# Mutating a minibinder against pullulanase

The target was pullulanase from Bacillales, possibly a single domain of it.

Target sequence: MIKITEFTVEKINDPFGILTGDRYEYMLELDVPEDDELYTETGVSVKVIFRVEDGNRGIVKYDLMDKATSQPMDFELEDDEYAAIESFCLSNLPEEA

Starting minibinder: PKELIRRIKMMTASAQQRALRDLVKEGMSKEDALEIAIEAFVDLYAAGYEDDPKIIALLRERIKEYVEKLYANQ

A model of the two together, with the target as the first chain:
């Protein structure tokens, strides 16, 4: 239903030395059908904080916004949308050398 | 200030760093900029730890120290 058309990913360093696991910041651009409640004329972006720690991987936070203006959107992802985004993040983690 | 914080939270981590440094350069008091920066960094770094009050408290303390140094060099 939704389609992820573009993304960036960046590893977030812990400058404080207290957090465990690795955190990644995804910025996703979505193509949303016109009949979906998430639809906007300019598009939807999602900021995702994705955490990887021994045996645990998952979204810890997401924020929806208008792609053109970056205005926050007060919507929640449906279960299938959430699962699609989580699966995408799992599949695109950068390799560290 | 609430709307500004919400907008900063939507930025990438690198864009947040630039926007936060610009607050003081553009005339905001260091005290107001500190409050915004602390909330933005707590939002970023506490994600996933909301159920651990010891980690949250330590993180807030370290963020406050970090931000105070950030603006002291401006």
């Amino acid at each position: 239903m939704i389609k992820i058309t573009e993304f960036t990913v960046e590893k977030i360093n812990d400058p404080f030395g207290i957090l465990t696991g690795d955190r990644y910041e995804y910025m996703l651009e979505l193509d949303v059908p016109e009949d979906d409640e998430l639809y906007t004329e300019t598009g939807v972006s999602v900021k995702v904080i994705f955490r990887v720690e021994d045996g645990n991987r998952g979204i810890v936070k997401y924020d929806l916004m208008d792609k053109a203006t970056s205005q926050p959107m007060d919507f929640e992802l449906e279960d299938d949308e959430y699962a699609a985004i989580e699966s995408f993040c799992l599949s695109n983690l950068p390799e560290e050398a | 200030p609430k709307e500004l914080i919400r907008r900063i939270k939507m930025m990438t981590a690198s864009a947040q760093q630039r926007a936060l440094r610009d607050l003081v350069k553009e005339g905001m008091s260091k005290e107001d900029a500190l409050e915004i920066a602390i909330e933005a960094f707590v939002d970023l770094y506490a994600a996933g730890y909301e159920d651990d009050p010891k980690i949250i408290a330590l993180l807030r303390e370290r963020i406050k120290e970090y931000v105070e140094k950030l603006y002291a060099n401006q």

All structures and effects on binding were computed, and none was checked by experiment.

## I55R/E65A

The calculation strongly favored I55R/E65A, which became the template. In binder helix 4, I55 had only grazed target L19, whereas R55 hydrogen-bonded to the backbone of target I18. Position 65 made no steady contact before or after. Arginine's reach to the target loop plausibly helped, although neither change was tested alone and binder L44, Y45 and Y49 also gained contacts.

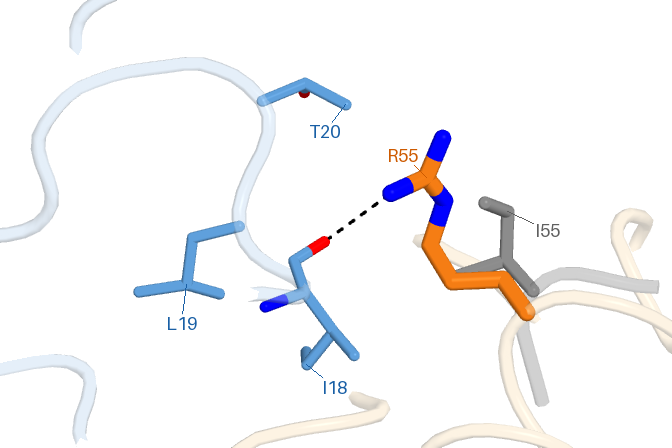
I55R is shown with the old side chain gray, the new one orange, and target I18, L19 and T20 blue. The close-ups each come from a single predicted structure, whose polar contacts are dashed; some don't hold up in repeat predictions, and the text doesn't count them.

## Q17I/A47Q

Q17I/A47Q was disfavored and dropped. Position 17 in binder helix 2 brushed target P15 either way. In a binder loop, Q47 kept alanine's backbone hydrogen bond to target R23 and its contact with K61, and also reached V60. However, binder L44 lost contact with target I12, so the added bulk may have shifted the neighboring fit.

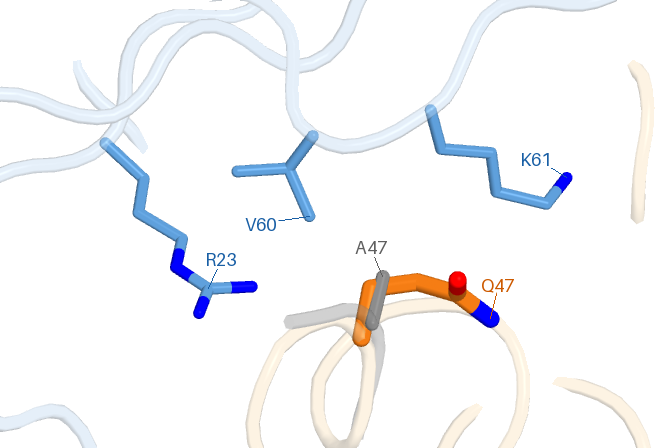
A47Q is shown with target R23, V60 and K61.

## F41K/R55K

This mutant, F41K/R55K, was heavily disfavored. F41 in binder helix 3 had rested against target F16, but K41 found no steady partner. K55 kept the positive charge yet lost the hydrogen bond to the target I18 backbone. Lysine probably replaced neither the aromatic surface nor arginine's longer reach, though the two costs could not be separated.

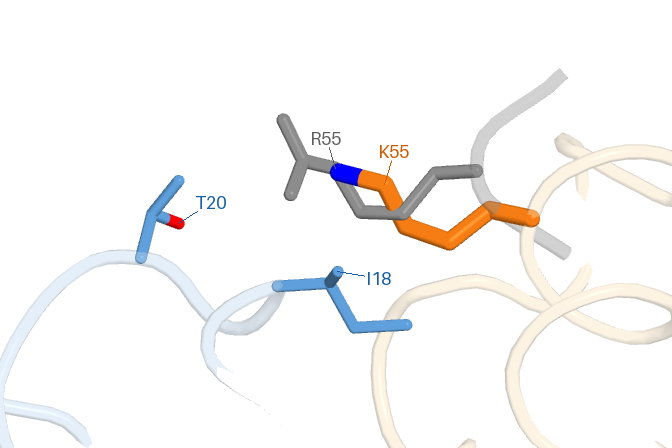
R55K appears beside target I18 and T20.

## M10Q/L59F

The calculation strongly disfavored M10Q/L59F. M10 in binder helix 1 had lain against target D63, M65 and P72, a partly nonpolar patch suited to methionine, while polar Q10 made only glancing contacts. In helix 4, F59 retained target I18 but lost F16. Either loss of packing could have contributed.

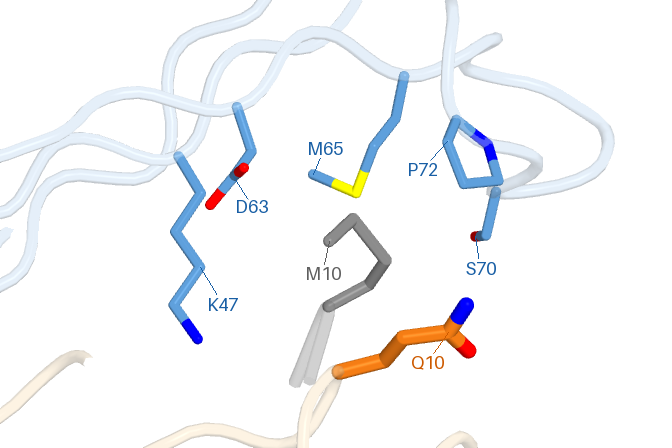
M10Q is drawn with target K47, D63, M65, S70 and P72.

## S14T/A46G

S14T/A46G was favored, and both changes joined I55R/E65A in the template. Position 14 in binder helix 2 skimmed target E10 before and after, and position 46 in helix 3 had no steady target contact. Binder L44 and Y45 actually lost some interactions, so the contacts did not explain the gain.

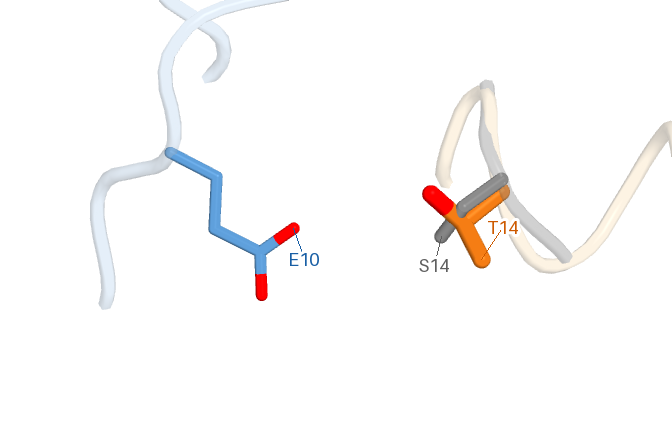
S14T appears beside target E10.

## F41R/Y45A

F41R/Y45A was disfavored by a wide margin. In binder helix 3, F41 had contacted target F16, and Y45 had covered target I12, P15 and F16. The mutant could not be placed reliably, leaving its contacts unknown. Trading these rings for a charge and a methyl group presumably removed much of the hydrophobic surface facing that loop.

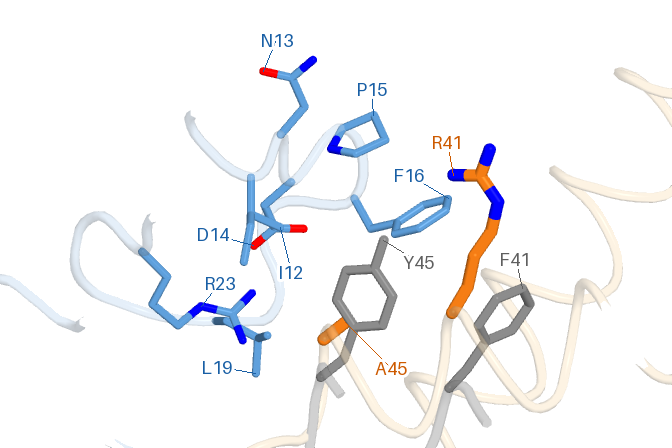
Y45A and F41R are shown with target residues including I12, P15 and F16.

## T12R/G48Y

The calculation weighed heavily against T12R/G48Y. Both changes lay in binder loops, where T12 had sat against target E25 and M27, and G48 had lightly met target R23, R51 and V60. No dependable bound arrangement emerged. Large side chains may have crowded these sites, or the backbone may have needed glycine's flexibility.

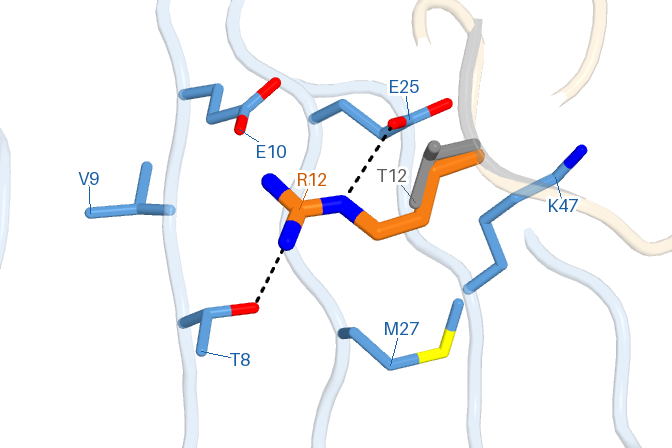
T12R is drawn with target residues including E25, M27 and K47.

## E3L/R62M

E3L/R62M was neither favored nor disfavored, so the template stayed. In binder helix 1, L3 lost a faint contact with target Q71. In helix 4, M62 gave up arginine's hydrogen bonds to the backbone of target F16 and G17 but still leaned on F16. Packing may therefore have mattered more than those bonds, unless E3L offset a loss.

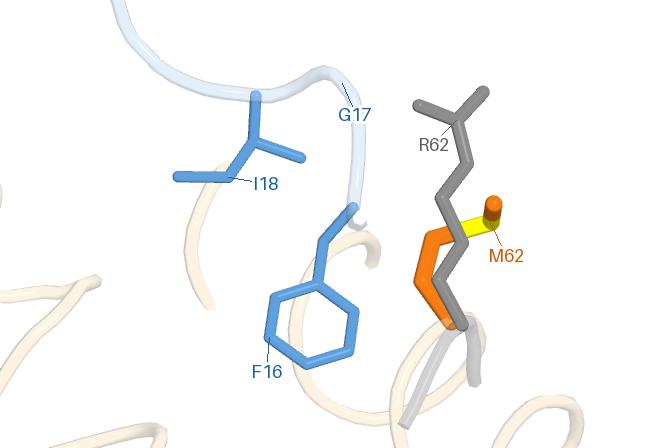
R62M appears with target F16, G17 and I18.

## M10S/T12S

Introducing serines in M10S/T12S was strongly disfavored. Binder S10 kept target M65 but no longer reached D63 or P72, while binder S12 lost target M27 and scarcely met E25. Both side chains had shrunk, which suggested that they filled the space over the target's strands less well.

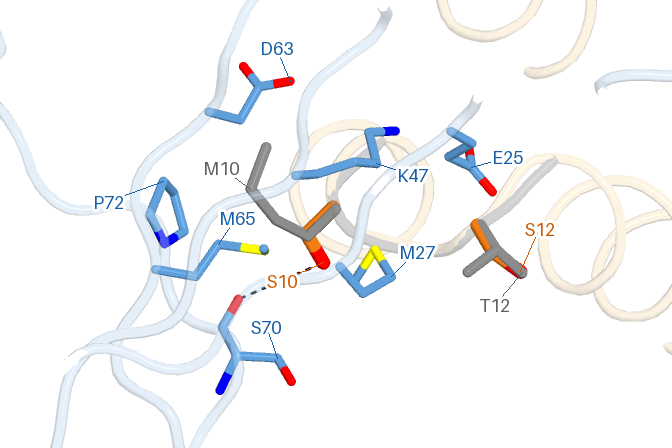
M10S and T12S are shown with target residues including E25, M27, D63, M65 and P72.

## M11I/Y66A

The calculation was essentially indifferent to M11I/Y66A, which was not kept. Binder loop residue 11 hydrogen-bonded to target K47 through its backbone, which isoleucine also supplied. In helix 4, A66 lost most of tyrosine's contact with target F16, suggesting that this particular ring was dispensable.

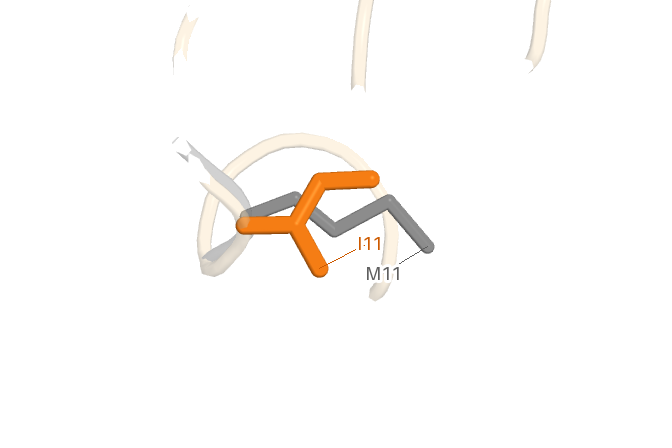
M11I is shown with no target residue near enough to draw.

## A47L/R55L

A47L/R55L proved sharply disfavored. Binder L47 retained alanine's interactions and added target I49 and V60, while binder L55 exchanged the hydrogen bond to the target I18 backbone for nonpolar contact. Extra packing was evidently not enough. As in earlier mutants, bulk at 47 or the loss of R55 was a plausible cause.

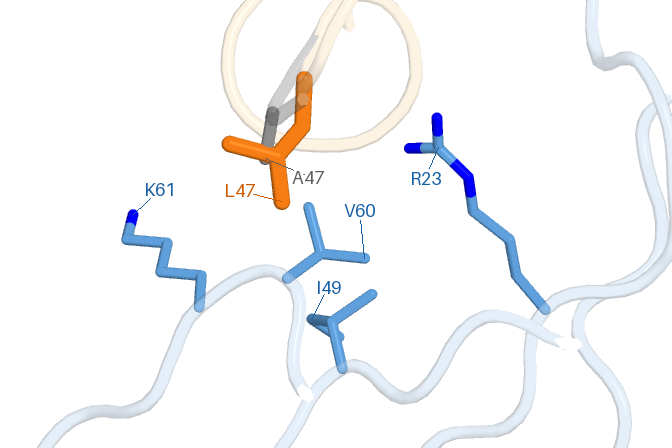
A47L is drawn with target R23, I49, V60 and K61.

## M10D/D43E

The calculation strongly disfavored M10D/D43E. Binder D10 lost methionine's packing and brought a negative charge to a position that had faced target D63, probably a poor match. In helix 3, E43 kept the salt bridge to target K61 and remained near the like-charged D63. That made position 10 the likelier cause, without isolating it.

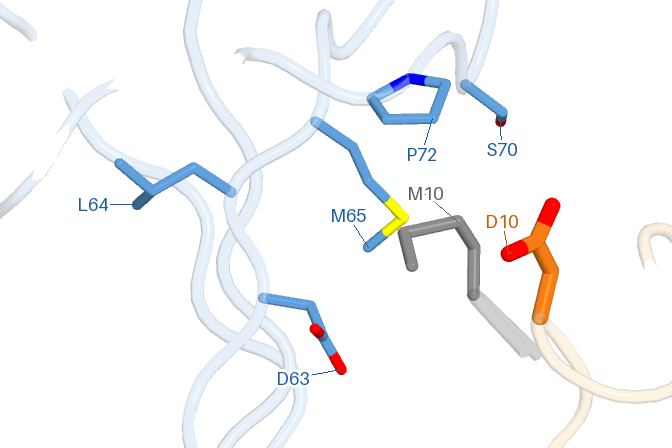
M10D appears with target D63, L64, M65, S70 and P72.

## R6E/Y45H

R6E/Y45H was disfavored relative to the template. In binder helix 1, E6 lost arginine's contact with target P72. Binder H45 still met target F16 but not I12 or P15, so the smaller, more polar ring seemed to cover this hydrophobic stretch less fully.

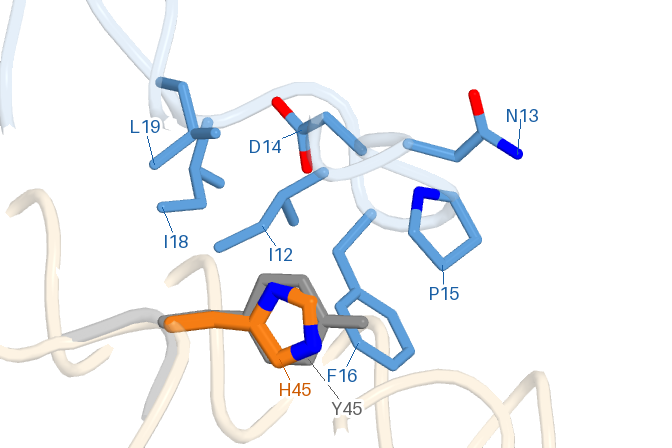
Y45H is shown with target residues including I12, P15 and F16.

## Y49H/L59I

With Y49H/L59I, the design was far less favored. Binder loop residue Y49 had nestled against target I18, L19, T20 and R23 and hydrogen-bonded to T20, whereas H49 offered only a hydrogen bond to R23. Binder I59 kept target I18 but lost F16. Histidine apparently could not reproduce tyrosine's combination of broad ring and hydroxyl.

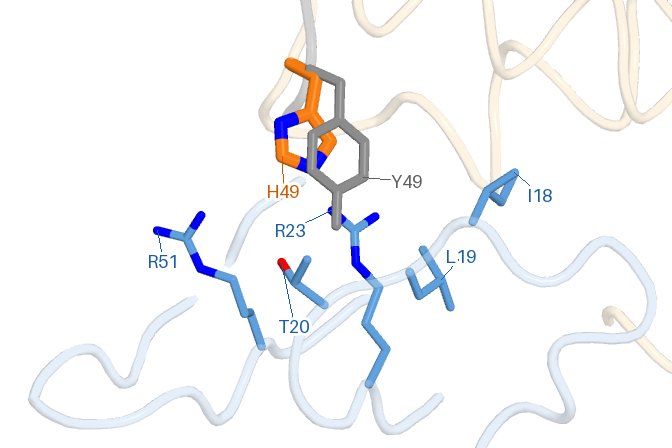
Y49H is drawn with target I18, L19, T20, R23 and R51.

## F41I/D43H

F41I/D43H was strongly disfavored by the calculation. Binder I41 still contacted target F16. Binder H43 lay against target K61 and hydrogen-bonded to D63, removing the like-charge pairing but also the salt bridge. The bridge may have been worth more than the relieved repulsion, or isoleucine may have been a poor substitute for the ring.

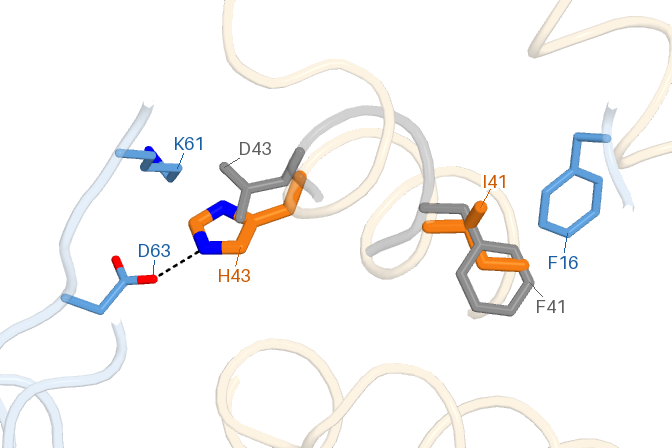
D43H and F41I appear with target F16, K61 and D63.

## Y49M/L59V

The calculation heavily disfavored Y49M/L59V. Binder M49 merely brushed target I18 and L19 and made no hydrogen bond to T20, while the shorter V59 lost target F16. Hydrophobicity alone seemed insufficient here without the matching shape and polar group.

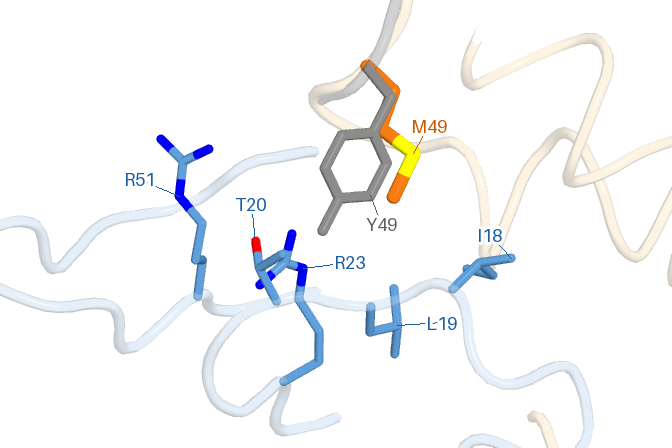
Y49M is shown with target I18, L19, T20, R23 and R51.

## E3H/L59I

E3H/L59I was disfavored. Binder H3 lost a marginal contact with target Q71, and I59, like leucine, met target F16 and I18. The contacts offered no clear explanation, though a beta-branched side chain may have suited helix 4 less well.

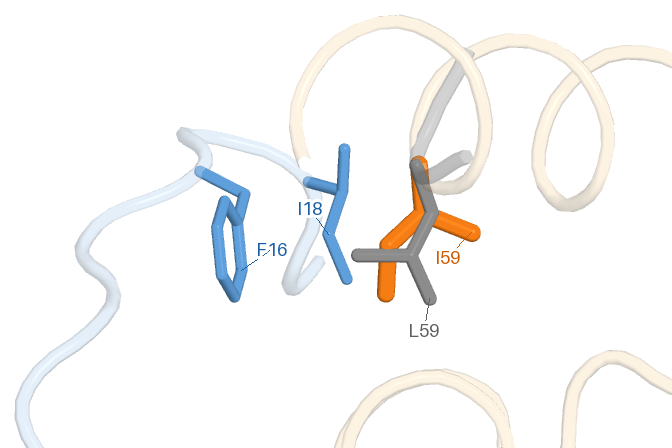
L59I appears beside target F16 and I18.

## The resulting design

The best design was I55R/E65A/S14T/A46G, strongly favored over the start and with a confidently predicted interface.

Final sequence: PKELIRRIKMMTATAQQRALRDLVKEGMSKEDALEIAIEAFVDLYGAGYEDDPKRIALLRERIKAYVEKLYANQ

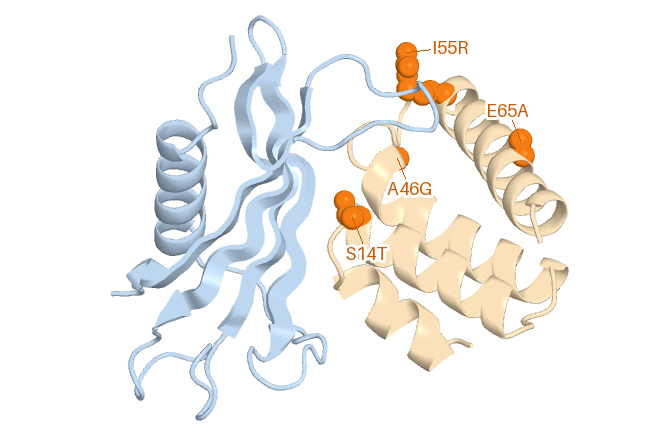
The final complex is shown with the target pale blue, the binder pale orange, and side chains that differ from the start as orange spheres.

## What this target wanted from a binder

The predictions favored hydrophobic cover for the target loop from I12 to T20, supplied by aromatic binder residues F41, Y45 and Y49 and by L59. They also favored hydrogen bonds to that loop from Y49 and R55. Over the target's strands, they preferred methionine at binder position 10, threonine at 12, a small side chain at 47, and aspartate at 43 opposite target K61.

Because changes came in pairs, these preferences remained inferences. Mutants carrying R62M or M11I/Y66A were tolerated. The predictions argued against short or polar residues at binder position 10, added bulk at 12, 47 or 48, and replacement of F41, Y45, Y49, R55 or L59, even by chemically similar residues.